Student: How does a small protein grip a site where greasy side chains and glycines lie among charged groups, spread over helices and loops? The target is corrinoid adenosyltransferase from Gammaproteobacteria, and the binder is a three-helix miniprotein.

Target sequence: MGHRLSKIVTKTGDSGTTGITGNIRLEKYHPRIETIGLIDELNSLLGVGIAHLHQEIAHYEGNNAPQSATQLRTIEKEWSFIQHLLFNIGGELSMPGIDLIKEDHVTKLEIALTEYNDGLAPLKEFILPGGSLLVAQTHYIRAISRKGERALWALKSQDEQVNEYSLKLLNRLSDYFFVMARTIAKLTHTEEIFWNAEIEL

Starting binder: SRAEDVKRYRKALREGRETAEELIEKLPEEEREELREEAEKLFSEMLEAINEYEETGKLNEEALARAINFVYALSNQ

Folding the sequences together gives this model.
Amino acid sequence: MGHRLSKIVTKTGDSGTTGITGNIRLEKYHPRIETIGLIDELNSLLGVGIAHLHQEIAHYEGNNAPQSATQLRTIEKEWSFIQHLLFNIGGELSMPGIDLIKEDHVTKLEIALTEYNDGLAPLKEFILPGGSLLVAQTHYIRAISRKGERALWALKSQDEQVNEYSLKLLNRLSDYFFVMARTIAKLTHTEEIFWNAEIEL
Amino acid sequence: SRAEDVKRYRKALREGRETAEELIEKLPEEEREELREEAEKLFSEMLEAINEYEETGKLNEEALARAINFVYALSNQ
């Protein structure tokens, strides 16, 4: 990757089309463009989540809780890895025909989410997204991963080239981030918010 | 199959080169030459990876990823 792409200003979108490879000028509202935009949004939200993780890590290091900081650093490395996978999905969508996401990427994610889930108590009620900024952000990242998966399926339904492992990866990410929101709440001593049928206004 | 993969990869490379040049042409003139040099380097490395895969069955996936993601970065500008 060249370091010279950081401040590029273009007028590529002025005509309602965008520069997508494959000799095809696509309308700006084409499902492929929509999908790329959602992947970018997901990756940006994950970047915000990583920034919050850095703040939490610094907090626990400063308060004599190095075990909590170590666990959060492990999560930060996983989220950084996921950012690279999401970037590769963007690449696949921008230059179709070459698959960057592989089966073992999906398997690694499945293993990770299973291990975290094994450390959680069963739920007795529905969870509401919230509790802390980081936990709420994690639920938001999950919601956008689901939106990205639907967009990729819509693209596939139009006979576009779509890497099936990227579909599986997005599917697993929604489970992963749900489990991670709960795991992070536990690690940061954040109380989870449960739906209450008897809540009063 | 490997033969089907190679056909697909070569088509992607050809189309990717064309798209990259179109995108670079729309950028500020002062940046174009440097980006064209980087594009040529990355696409040449991708071509070498495809040729090696065809001959040996071993695929330099990093070379493919670098070229593909260069196009992605250009298209997101």

Tutor: Every structure and binding effect here is predicted; nothing is measured. Each design is made from, and compared with, the best so far, called the incumbent.

Student: What does S75F do?

Tutor: It outperforms the start in silico by a wide margin and becomes the incumbent. On binder helix 3, Ser75 only grazes target Gly19 and Ser94, whereas phenylalanine lies against target Ile33, Ile36 and Ser94. Covering those hydrophobic isoleucines probably helps. The binder also shifts: its Tyr72 loses a hydrogen bond to target Asp40, while its Glu61 gains a salt bridge to target Lys102.

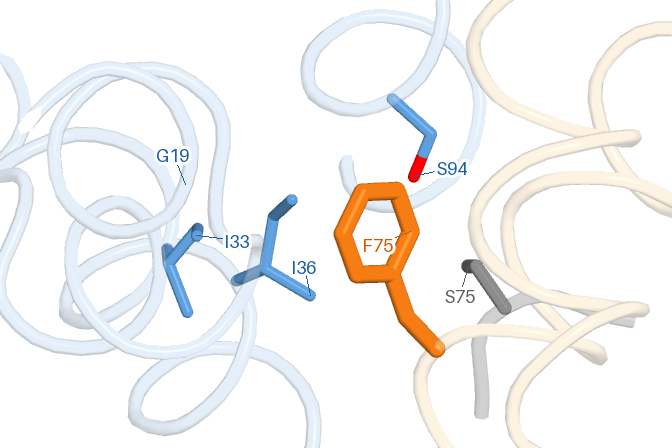
S75F, with the old side chain gray, the new orange, and target Gly19, Ile33, Ile36 and Ser94 blue. These views use one predicted model apiece and draw its polar contacts as dashes; only those that persist from model to model count as bonds in the text.

Student: And N76L, next door?

Tutor: This design outperforms the incumbent in silico, so Leu76 is kept. Both side chains rest against target Asp40, and binder Arg66 now reaches target Met1. Leucine is no obvious partner for a carboxylate, so the gain is hard to explain.

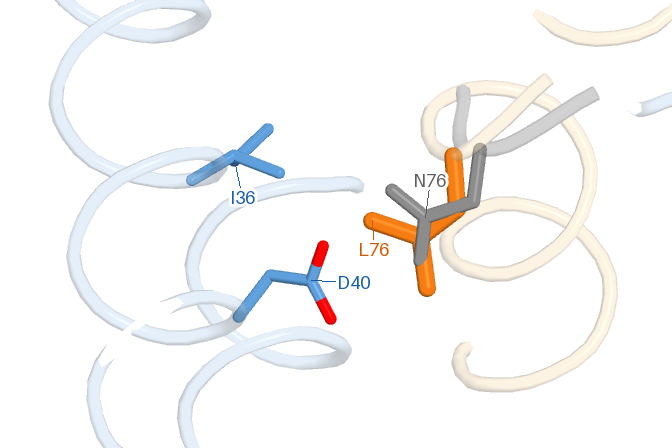
N76L beside target Ile36 and Asp40.

Student: How does E61H fare?

Tutor: It underperforms in silico. Histidine on helix 3 gives up the salt bridge to target Lys102, the pose moves, and binder Ala65 leaves target Leu100. Either the lost charge pair or the rearrangement could be responsible.

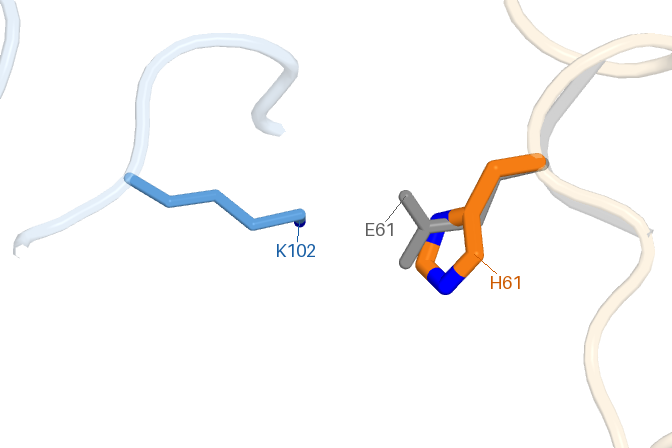
E61H with target Lys102.

Student: What about V71S with L76V?

Tutor: Together they underperform heavily in silico. Binder Val71 sits against target Ser94 and Met95; serine still touches Met95 and hydrogen-bonds to Ser94. Binder Val76 stays on target Asp40, but the pose shifts. New hydrogen bonds may not repay lost nonpolar bulk, though neither substitution can be blamed alone.

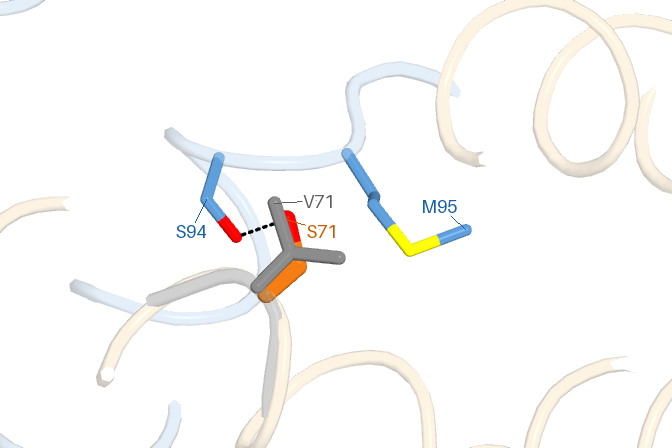
V71S near target Ser94 and Met95.

Student: And A67P plus Q77N?

Tutor: That pair underperforms in silico. Proline, like alanine, scarcely meets target Met95, while the binder's terminal Asn77 lies closer against target Ile8 than glutamine does. Binder contacts with target Leu100 and Lys102 disappear. Proline lacks a backbone hydrogen-bond donor and may disturb helix 3, but its effect is not isolated.

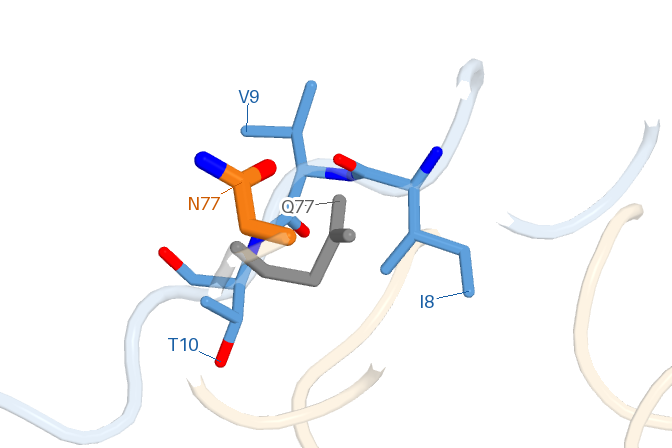
Q77N alongside target Ile8, Val9 and Thr10.

Student: What happens with G16R and Y72T?

Tutor: The design underperforms severely in silico, with no reliable pose to inspect. In the incumbent, binder Tyr72 spans target Ile36, Phe87, Gly90 and Gly91, and binder Gly16, on helix 1, skims target Met95. Threonine probably cannot replace a ring lying over glycines, and arginine may not fit.

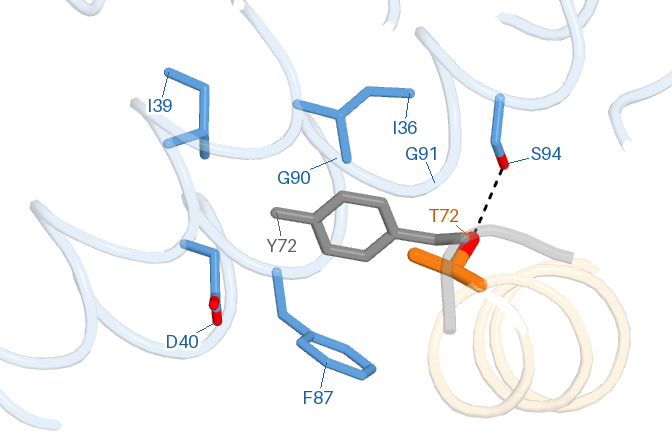
Y72T at the site including target Ile36, Phe87, Gly90 and Gly91.

Student: How about E61K?

Tutor: It draws level in silico, so Glu61 stays. Lysine loses the bridge to target Lys102 and finds no lasting partner. The bridge therefore seems dispensable, and its loss alone is unlikely to explain the histidine result.

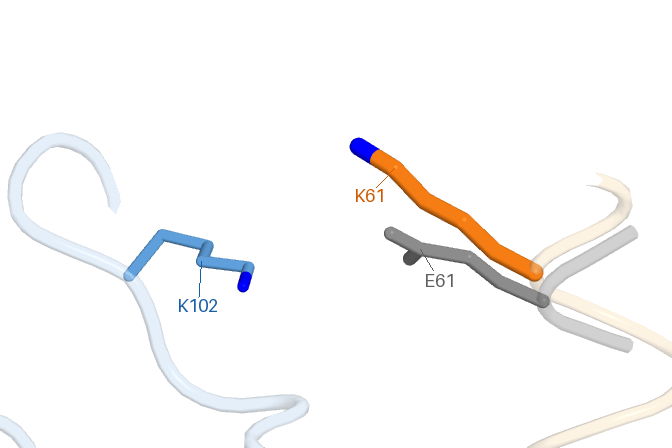
E61K shown with target Lys102.

Student: What of A65R with N69W?

Tutor: In silico, this underperforms. On helix 3, Ala65 touches target Leu100, while arginine settles on nothing. Tryptophan keeps asparagine's contact with target Phe87 but drops its hydrogen bond to target Asn88. Either loss could matter.

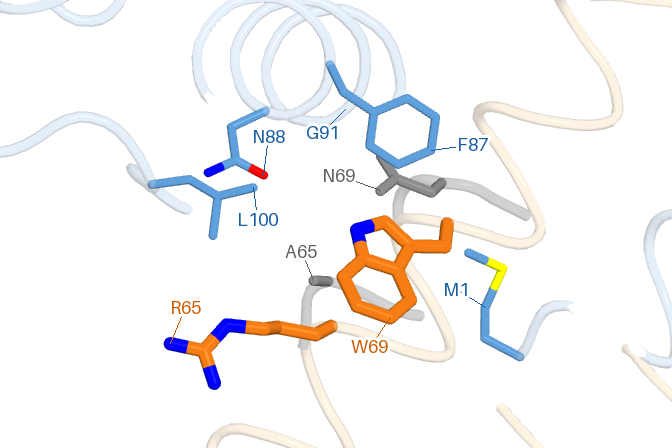
A65R and N69W with target Phe87, Asn88 and Leu100.

Student: And G16A?

Tutor: It underperforms by a large margin in silico. Alanine presses on target Met95, which glycine hardly reaches, but the binder moves, its Phe43 leaving Met95 and its Ala12 leaving target Gly97. Even a methyl group apparently crowds this spot, which would also fit the arginine result.

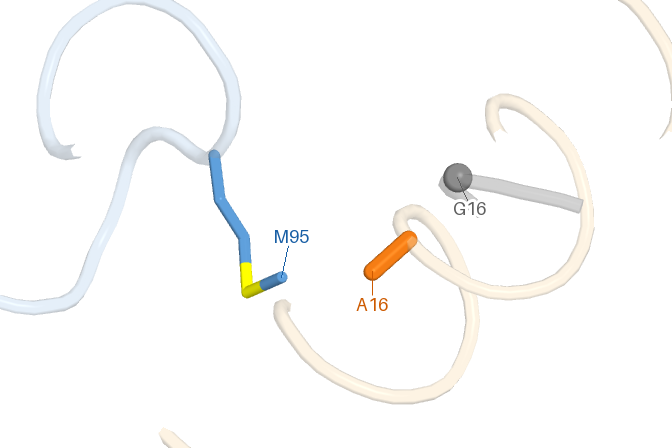
G16A next to target Met95.

Student: What do F43W and I68A do together?

Tutor: They outperform the incumbent in silico, and both carry forward. On helix 2, tryptophan touches target Met95 less than phenylalanine does. On helix 3, alanine retains target Gly91 and Met95 but gives up Glu92, Ile98 and Leu100. The pose shifts, bringing binder Arg8 into a salt bridge with target Asp99 and binder Ala67 onto target Met95. Better overall seating may be the reason, but neither substitution can take sole credit.

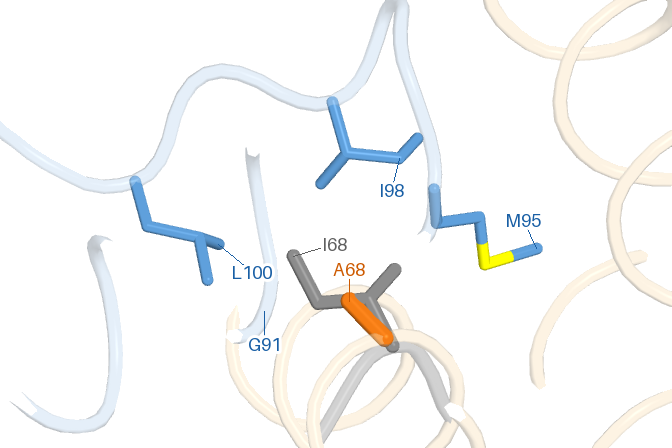
I68A among target Gly91, Met95, Ile98 and Leu100.

Student: And Y9N with L64M?

Tutor: The result is a tie in silico, and neither is kept. Binder Tyr9 and Leu64, on helices 1 and 3, both lean on target Ile98, while their replacements only brush it. That packing seems to tolerate loosening.

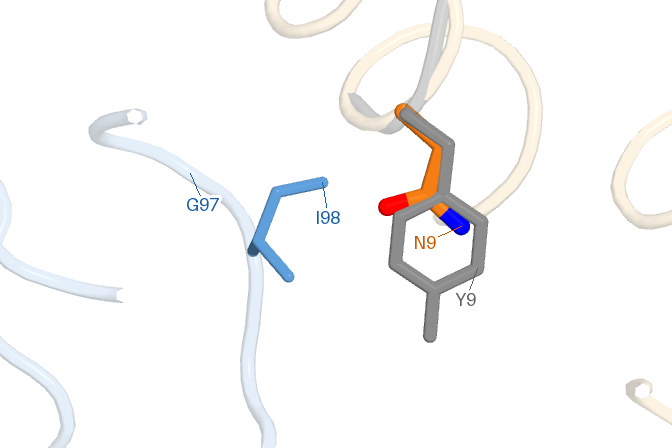
Y9N near target Gly97 and Ile98.

Student: How do L13R and G16K fare?

Tutor: They underperform sharply in silico. On helix 1, Arg13 loses leucine's faint contact with target Met95, while Lys16 pushes against that methionine. The pose shifts, and binder Arg8 parts from target Asp99. Crowding at position 16 is again plausible, though Arg13 may contribute.

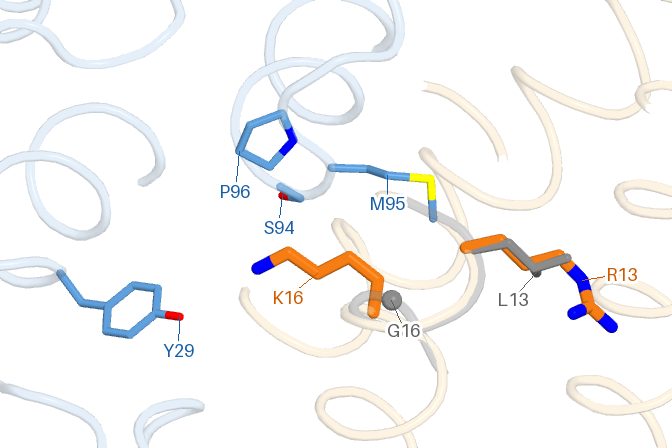
L13R and G16K with target Tyr29, Ser94, Met95 and Pro96.

Student: What about A12Q?

Tutor: This design underperforms in silico. Alanine on helix 1 nestles against target Gly97 and Ile98. Glutamine keeps Ile98 and hydrogen-bonds to the backbone of target Pro96, but the bridge from binder Arg8 to target Asp99 goes. The longer side chain may spoil the fit along this loop.

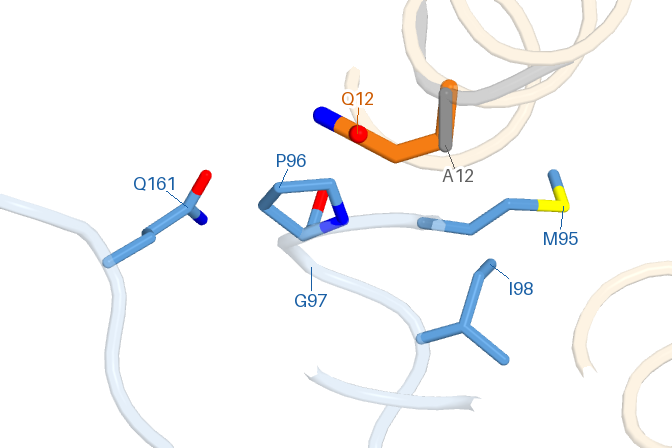
A12Q beside target Pro96, Gly97 and Ile98.

Student: And E22F?

Tutor: Little changes in silico, and the incumbent stands. Glu22, on binder helix 1, has no consistent target partner, and phenylalanine merely grazes target Ser6. The ring presumably finds little to bury.

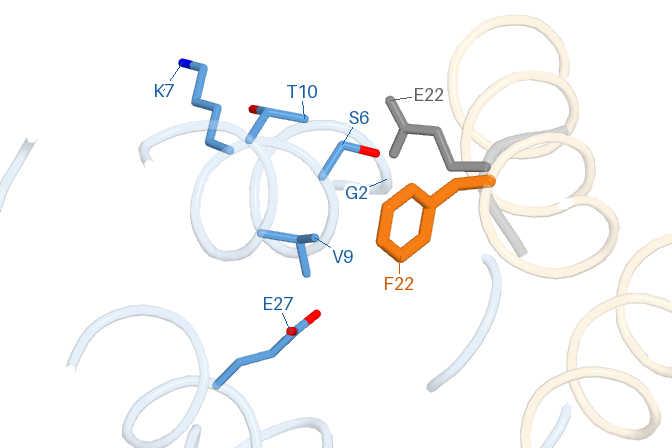
E22F with target Ser6, Lys7, Val9 and Thr10.

Student: What does L64K bring?

Tutor: It roughly matches the incumbent in silico and is not adopted. Lysine preserves leucine's contact with target Ile98, adds target Leu100, and forms a salt bridge and backbone hydrogen bond with target Asp99. Repulsion from nearby target Lys102, or the cost of shedding water, may cancel those gains.

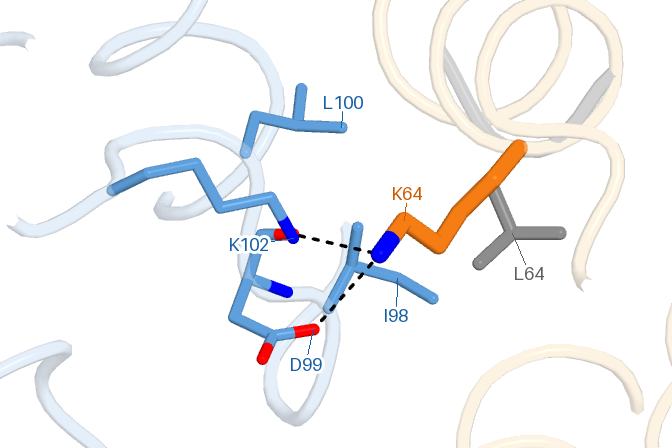
L64K among target Ile98, Asp99, Leu100 and Lys102.

Student: And K58N?

Tutor: It comes out even in silico, so Lys58 remains. Neither side chain in this binder loop holds a stable contact with the target, which probably explains the indifference.

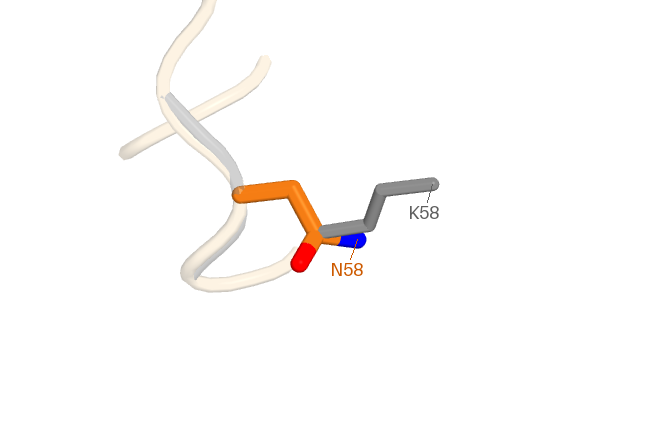
K58N, with no target residue close enough to draw.

Student: Which design is best overall?

Tutor: The one carrying S75F, N76L, F43W and I68A. It far outperforms the start in silico, and its interface is confidently predicted.

Its sequence: SRAEDVKRYRKALREGRETAEELIEKLPEEEREELREEAEKLWSEMLEAINEYEETGKLNEEALARAANFVYALFLQ

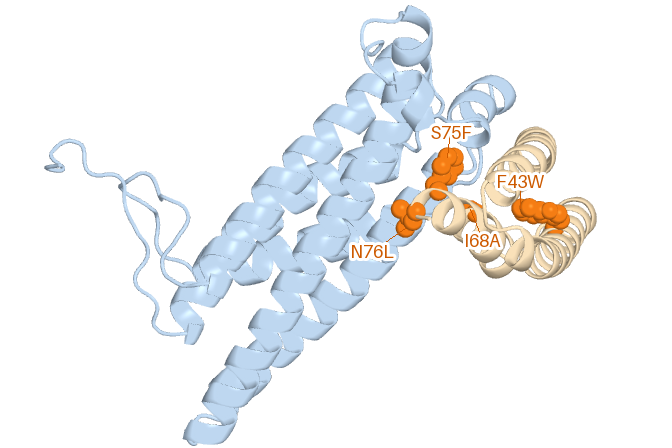
The whole complex, target pale blue and binder pale orange, with the side chains changed from the start as orange spheres.

Student: So what does this target want from a binder?

Tutor: The predictions favor an interface carried by helix 3, with aromatic rings over nonpolar patches: binder Phe75 on target Ile36 and Ser94, and binder Tyr72 across target Phe87, Gly90 and Gly91. They favor leucine at binder position 76, and Ala68 paired with Trp43. Binder Asn69, Val71 and Tyr72 look worth keeping, though their evidence comes from paired substitutions.

Facing the target loop from Met95 to Asp99, small binder residues do best: glycine at 16 and alanine at 12, with Arg8 reaching target Asp99. The predictions argue against enlarging those small residues, and probably against proline in helix 3. Binder positions 22, 58 and 64 appear tolerant, and extra hydrogen bonds or salt bridges do not by themselves promise stronger predicted binding.